Side-chain replacements in a minibinder against TsaE

The binder covers a surface of the tRNA threonylcarbamoyladenosine biosynthesis protein TsaE, from the Microgenomates group, that is built largely of loops, with parts of helices and strands alongside. Charged, polar and aromatic side chains all lie on it. The binder is a helical protein of 70 residues that lays its first helix across this surface.

Target sequence: MASCIFKRNEIKKIAREILALHPNVIALTGPLGAGKTTLTKAIAKELGIKDIVVSPTFILHREYPGLDHIDAWRVEDFSEIERLGLIEMIKNKHLVIIEWADKFRKQISNLKSQATIVWVKLNYGEKENERRIEYEDISN

Starting binder sequence: PPPTVDELEEEVRALEIEQDAVEEALWQLAGDDEYASSPAGQQRHADLRARLARLQGQEAEVRRRLRAAQ

Predicted complex (target, then binder):
């Protein structure tokens, strides 16, 4: 798995590196303040989306041109995400970003037969201006 | 009437969103070494840290109420 330390002004480069893996699903995890919102905005910007909103508060899902953003925070059963049309999103070539994805690691990983999944873990770095990104197993 | 479990969970999430915004601002400040070292930057850092501490205390209180309601 790839891991690196980065600064905020490098977020565009990080977004480009993730997108270069041609993901169908980005499974995003990490503690509060680690840069999840900043990274999501950067990915959306690289896709040409200008009006991304912060994570949906209690609305499971937000759709943008070519991007579906799912927040699994309140989700109790993965079938709730399936009922949103997750498989259809993937078939329609939308990038899907799932926050709190680690709650459903097994179920999301089972999508490998249908989708390229990139697991992204963000964390604090050693310095206040640094963050750490880890690309967890993409294919197996 | 006292808040429901769902209302307390929503409050926790709202506080987390605000904390995330403050942490993002701290991260942005930390990336500007010259400004961060200036008196204005030092005051901004202190203000952000104080706001973060208040939000963390508010979240802790709401989480205590949530545990009591479950």
């Amino acid at each position: 798995m790839a891991s690196c330390i980065f600064k905020r002004n490098e977020i565009k480069k990080i977004a480009r590196e993730i997108l270069a893996l041609h993901p169908n699903v980005i499974a995003l995890t990490g503690p509060l303040g680690a840069g999840k919102t900043t990274l999501t905005k950067a990915i959306a910007k690289e896709l040409g989306i200008k009006d991304i909103v912060v994570s949906p508060t209690f609305i499971l899902h937000r759709e943008y041109p070519g991007l579906d953003h799912i927040d699994a925070w309140r989700v109790e059963d993965f079938s709730e995400i399936e009922r949103l049309g997750l498989i259809e999103m993937i078939k329609n070539k939308h990038l899907v970003i799932i926050e709190w994805a680690d709650k459903f690691r097994k179920q999301i990983s089972n999508l490998k037969s249908q989708a390229t999944i990139v697991w992204v873990k963000l964390n604090y770095g050693e310095k206040e201006n640094e963050r750490r990104i880890e690309y967890e197993d993409i294919s197996n | 009437p006292p808040p429901t479990v769902d209302e307390l969970e929503e409050e926790v999430r709202a506080l987390e969103i605000e904390q995330d915004a403050v942490e993002e601002a701290l991260w942005q400040l930390a990336g500007d070494d010259e400004y961060a070292s200036s008196p204005a930057g030092q005051q901004r850092h202190a203000d952000l840290r104080a706001r973060l501490a208040r939000l963390q205390g508010q979240e802790a209180e709401v989480r205590r109420r949530l545990r009591a309601a479950q």

Every structure and change in binding described here is computed, and none is measured. Each trial makes its replacements in the running best, initially the starting binder, and is compared with it. Replacement positions always refer to the binder.

Trial 1. What does W to A at position 27 do?

Prediction: The variant ranks worse. Binder W27 lies against target F6, R8, T38, N129 and R131 and hydrogen bonds to the backbone of N129. With alanine, the binder cannot be placed reliably, probably because a methyl group supplies neither the broad ring nor its hydrogen bond donor. W27 stays.

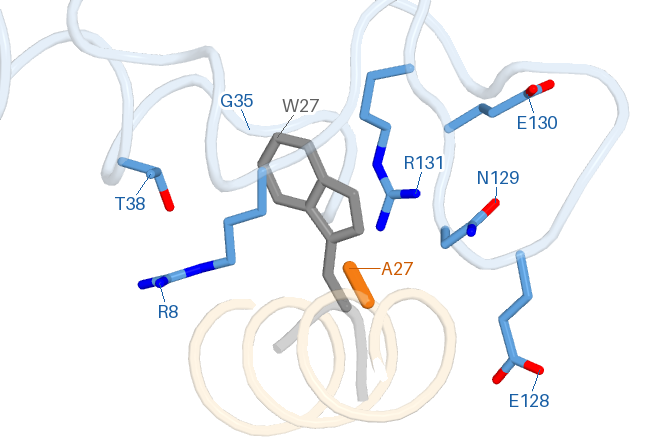
W to A at position 27, overlaid on the earlier pose, with the old side chain gray, the new one orange and target residues including R8, T38, N129 and R131 blue. Here and below, any dashes link polar atoms that lie close in one sampled model; the discussion ignores those that don't recur across predictions.

Trial 2. How does D to H at position 20 fare?

Prediction: Predicted affinity is lower. Binder D20 touches target L32 and hydrogen bonds to T37 and the backbone of G33. The histidine variant has no dependable binding position. A small carboxylate plausibly suits this glycine-rich loop better than a bulkier, mostly neutral ring. D20 is kept.

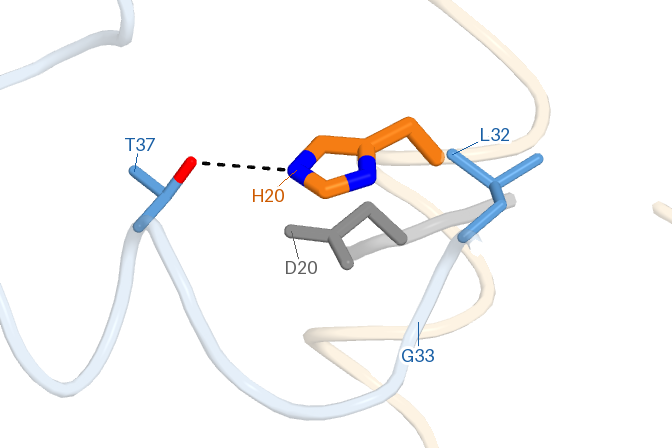
D to H at position 20, with target L32, G33 and T37.

Trial 3. What follows from E to R at position 24?

Prediction: This replacement is expected to hurt. Binder E24 forms a salt bridge with target R8 and a hydrogen bond with target T38. Arginine would bring a positive charge up to R8, which may be why the modelled complex becomes uncertain. The running best is unchanged.

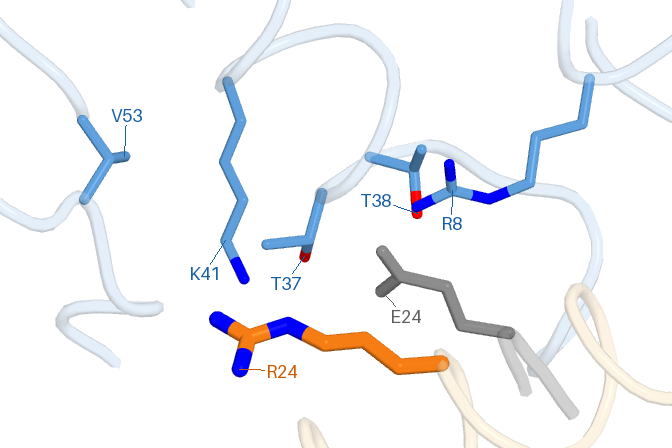
E to R at position 24, with target R8, T38 and K41.

Trial 4. What about W to D at position 27?

Prediction: The design comes out far behind in the prediction. No reliable arrangement remains to show what aspartate touches. Like alanine, it is too small to cover the surface between target R8 and N129 as tryptophan does, and burying its charge may add a further cost. W27 remains.

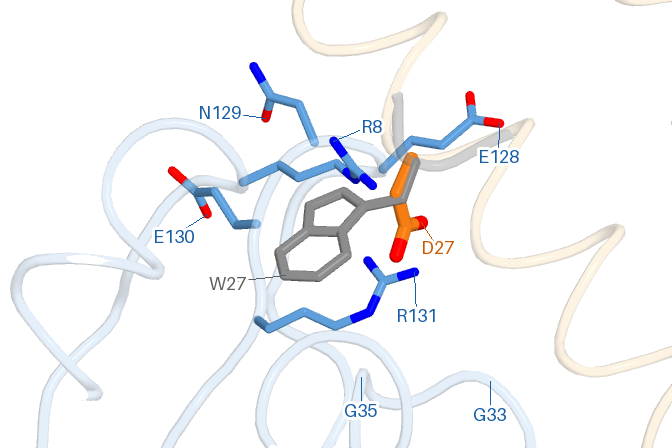
W to D at position 27, overlaid on the earlier pose near target R8, E128, N129 and R131.

Trial 5. What happens with E to D at position 10 together with E to Q at position 16?

Prediction: The modelled interface improves. Binder D10 keeps the contact with target F58 and adds a salt bridge to target R74. Binder Q16 rests against target L32 as the glutamate did, but without the charge. The new salt bridge is a possible cause, though this trial cannot separate the replacements. Both enter the running best.

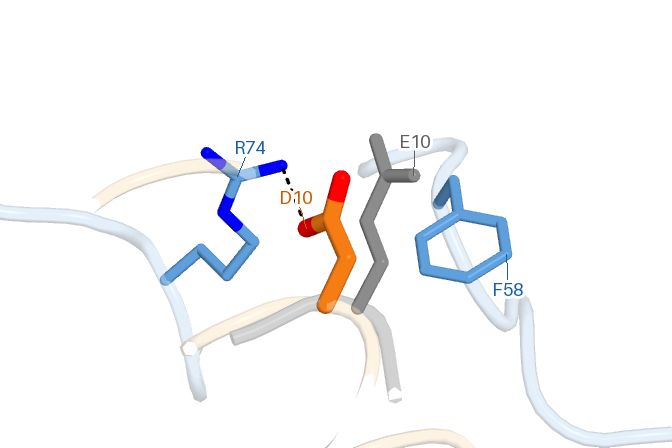
E to D at position 10, with target F58 and R74.

Trial 6. How does E to K at position 24 compare?

Prediction: Predicted affinity is much lower. In the running best, binder E24 still pairs with target R8, whereas the lysine variant has no trustworthy placement. As with arginine, the likely reason is that attraction gives way to repulsion. Lysine is not carried forward.

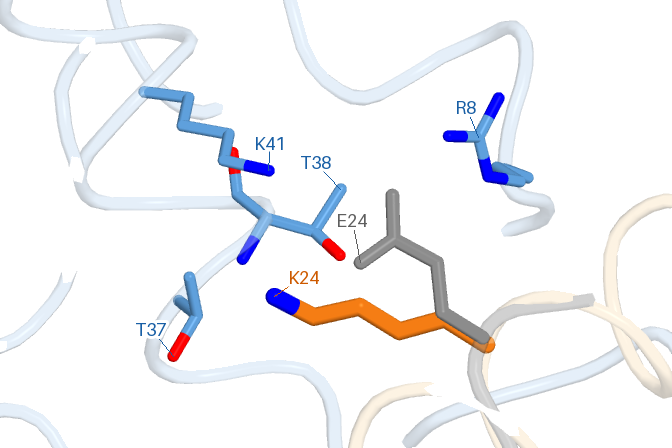
E to K at position 24, overlaid on the earlier pose near target R8, T38 and K41.

Trial 7. What is the effect of D to L at position 10?

Prediction: The ranking is about the same. Leucine still touches target F58 but gives up the salt bridge to target R74. Either nonpolar contact with the ring makes up the difference, or the salt bridge contributes little. The running best keeps D10.

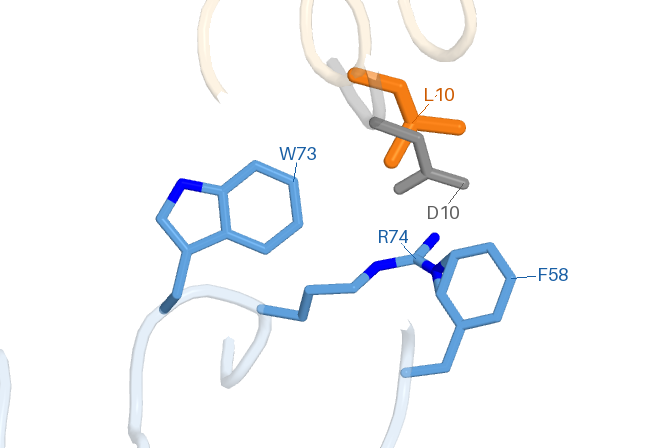
D to L at position 10, with target F58, W73 and R74.

Trial 8. What comes of combining D to G at position 10 with W to Y at position 27?

Prediction: The pair ranks far worse, and how it would sit on the target is unclear. Glycine removes the side chain that meets target F58 and R74, and it tends to loosen helices. Tyrosine is aromatic but may not reproduce tryptophan's broad fit or its bond to the backbone of target N129. Either could be responsible, and neither is kept.

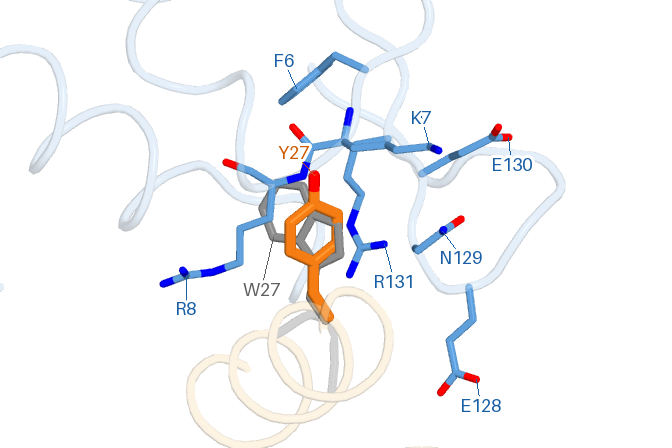
W to Y at position 27, overlaid on the earlier pose near target F6, R8, N129 and R131.

Trial 9. What does A to G at position 30 do?

Prediction: The modelled interface deteriorates sharply. Binder A30, near the end of the first helix, sits against target E128 and N129. With glycine, no convincing complex emerges. Losing the methyl group may cost both a close fit and helix stability. A30 stays.

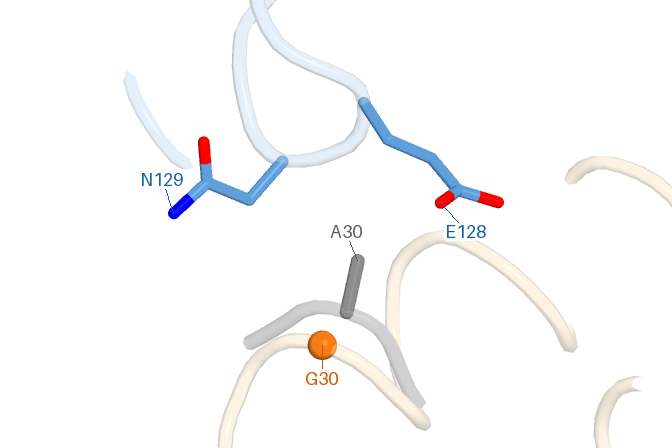
A to G at position 30, overlaid on the earlier pose beside target E128 and N129.

Trial 10. How do R to V at position 13 and A to L at position 30 fare together?

Prediction: They come out behind in the prediction. Binder R13 has a salt bridge to target D71 and lies against W73. Valine touches target W73 and R74 but cannot form that bridge. Leucine meets target E128 and N129, as alanine does.

Elsewhere, target F58 gains contact with binder I17 and loses it with binder D10. Binder D20 loses its hydrogen bond to target T37, and binder E24 its salt bridge to target R8. This suggests a shift of the helix that cannot be assigned to either replacement alone. Both are dropped.

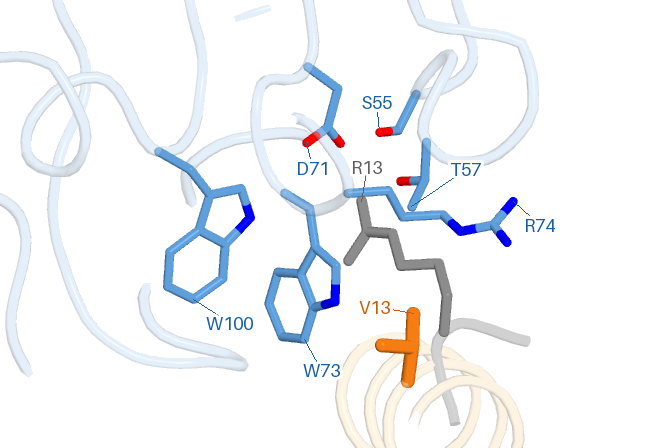
R to V at position 13, with target T57, D71, W73 and R74.

Trial 11. What follows from G to Y at position 31?

Prediction: Predicted affinity is far lower. Binder G31 only grazes target N129, and the tyrosine variant cannot be positioned with confidence, so the contacts explain little. A large ring may crowd the target, or the end of the helix may need glycine's backbone freedom. G31 is retained.

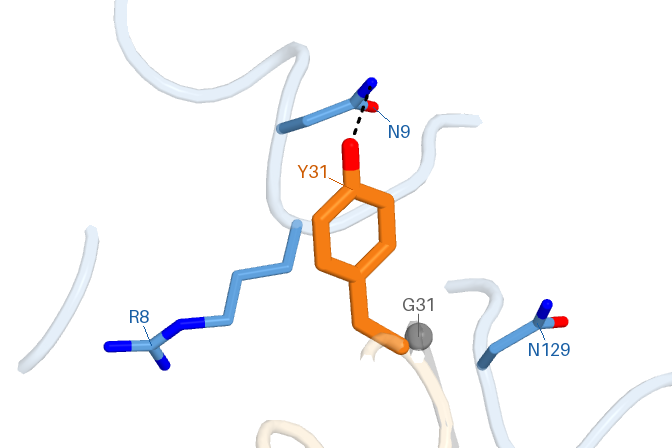
G to Y at position 31, with target R8, N9 and N129.

Trial 12. What about E to D at position 24?

Prediction: The variant ranks better. Aspartate preserves the salt bridge to target R8 and makes a hydrogen bond to target T38, which glutamate makes in the starting binder but not in the running best. Binder W27 also gains contact with target K7, while binder D20 loses its bond to target T37. The shorter acid may let the helix settle more snugly here. D24 joins the running best.

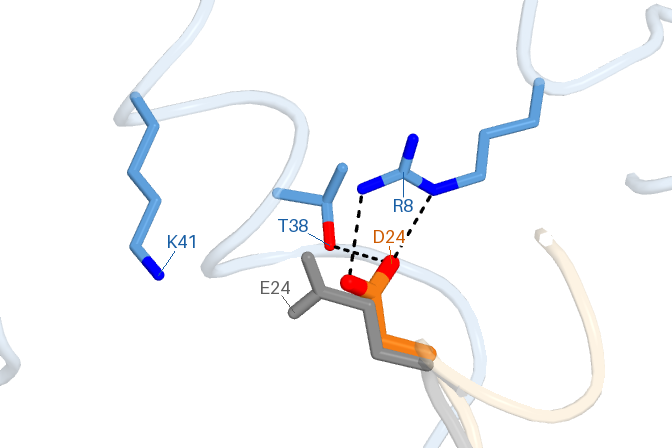
E to D at position 24, with target R8, T38 and K41.

Trial 13. With binder D24 in place, what does A to G at position 30 do?

Prediction: The replacement is expected to hurt. Glycine trades alanine's packing against target E128 and N129 for a backbone hydrogen bond to N129. Binder R13 gains a hydrogen bond to target T57 and contact with target F58. These additions apparently do not repay the loss of the methyl group, and A30 stays.

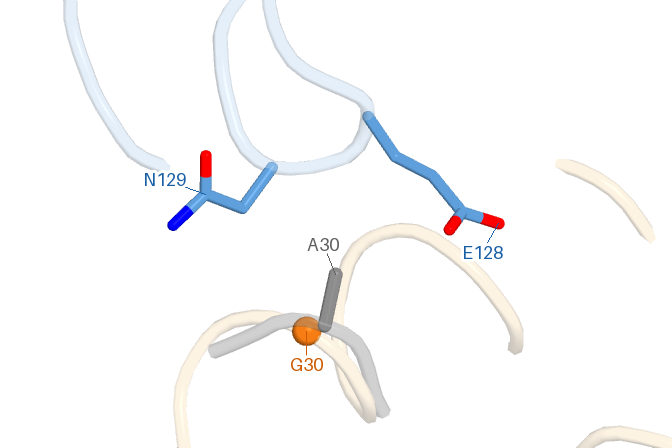
A to G at position 30, with target E128 and N129.

Trial 14. How does D to E at position 33 compare?

Prediction: Predicted affinity is essentially unchanged. Binder D33, in the second helix, has no lasting contact with the target, and the longer glutamate only brushes target N129. Keeping the same charge at the rim seems to matter little. D33 remains.

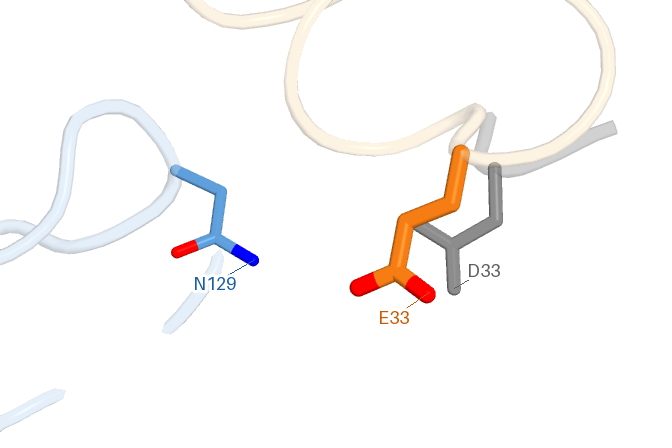
D to E at position 33, with target N129.

Trial 15. What is the effect of E to L at position 9?

Prediction: The design comes out ahead in the prediction. In the running best, binder E9 forms a salt bridge with target R74. Leucine instead lies against target W73. A nonpolar side chain on that ring may be worth more than the charge pair, especially as binder D6 and D10 can also pair with R74. L9 is carried forward.

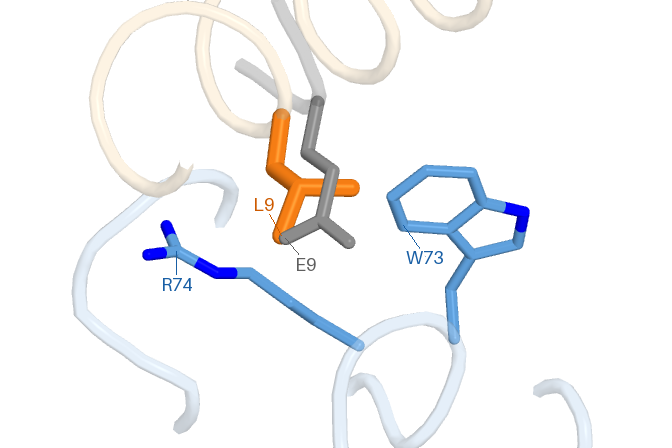
E to L at position 9, with target W73 and R74.

Trial 16. What happens with E to G at position 23?

Prediction: The modelled interface deteriorates. Binder E23 rests on target G33, whereas glycine loses that contact and only just reaches target R131. It probably leaves a gap over the loop and makes the helix more flexible. E23 is kept.

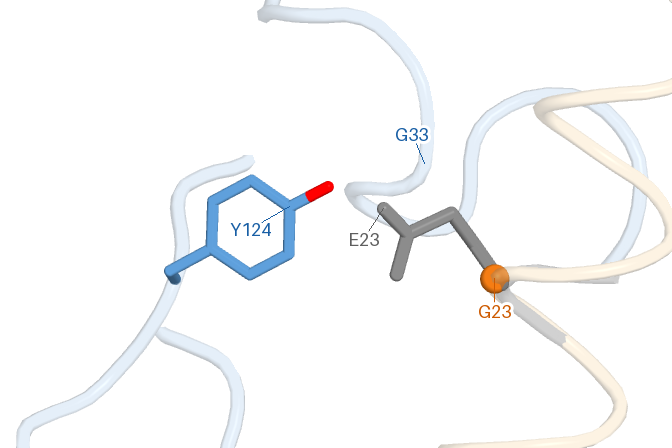
E to G at position 23, with target G33 and Y124.

Trial 17. How does E to V at position 23 fare?

Prediction: It ranks about level with the running best. Valine maintains the contact with target G33, although binder H45 loses its hydrogen bond to target E128. Taken with the glycine result, this suggests that some bulk matters more here than charge. E23 stays.

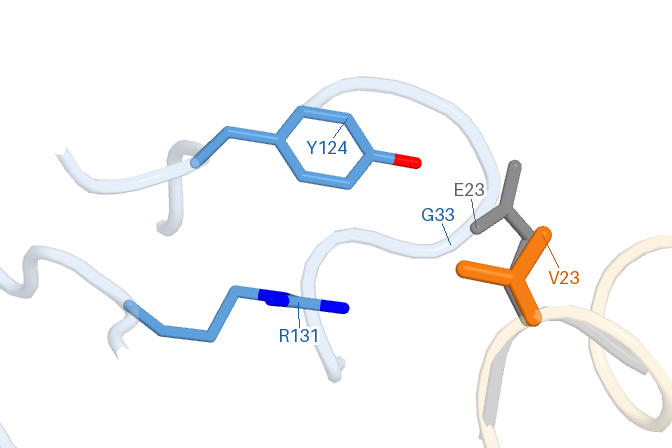
E to V at position 23, with target G33, Y124 and R131.

Trial 18. What comes of Q to V at position 28?

Prediction: It is expected to make little difference. Glutamine and valine both lie against target R8, so this contact does not appear to need the amide group. The running best keeps Q28.

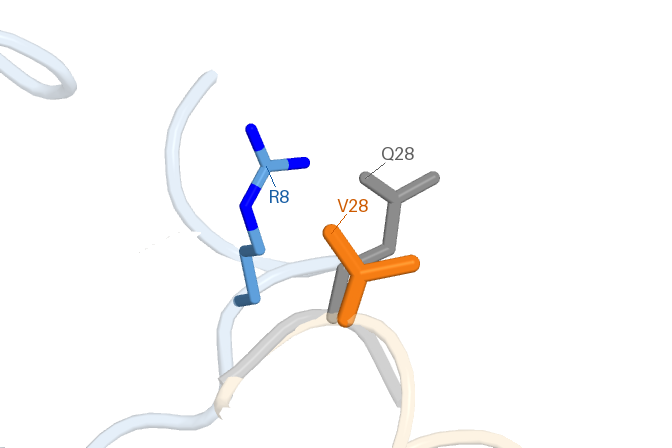
Q to V at position 28, with target R8.

The overall best is the design from trial 15, which ranks far better than the start and has a confidently predicted interface. It carries E to L at position 9, E to D at position 10, E to Q at position 16 and E to D at position 24.

Final binder sequence: PPPTVDELLDEVRALQIEQDAVEDALWQLAGDDEYASSPAGQQRHADLRARLARLQGQEAEVRRRLRAAQ

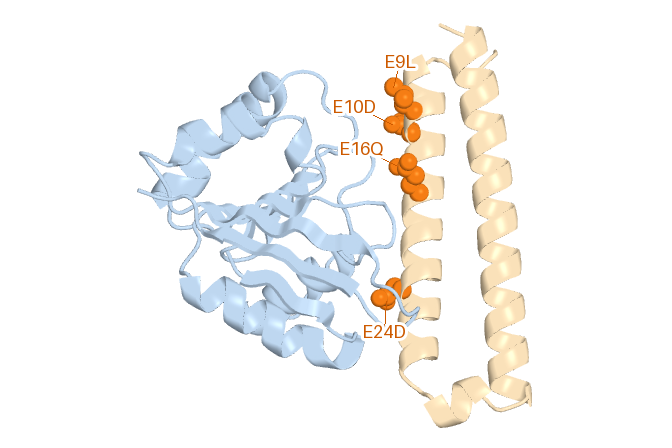
The whole final complex, with the target pale blue, the binder pale orange and the side chains that differ from the start as orange spheres.

Against this target, the predictions favor a helix anchored by tryptophan at position 27, which in the final design meets target F6, K7, R8, I11, T38, N129 and R131. They favor an acid at position 24 facing target R8 and T38, with aspartate ahead of glutamate, and aspartate over histidine at position 20 beside the backbone of target G33. Alanine at position 30 and glycine at position 31 suit the target loop around N129, where binder H45 and R49 from the third helix also engage target E128.

Near the start of the first helix, the predictions favor leucine at position 9 against target W73, and binder D10 and Q16 as a pair, although leucine serves about as well at position 10. Binder R13 pairs with target D71, but its contribution is not tested alone. Positions 23 and 28 tolerate valine, and position 33 takes either acid. The predictions argue against a positive charge at position 24, a small side chain at position 27, glycine at position 23 or 30, and a bulky ring at position 20 or 31.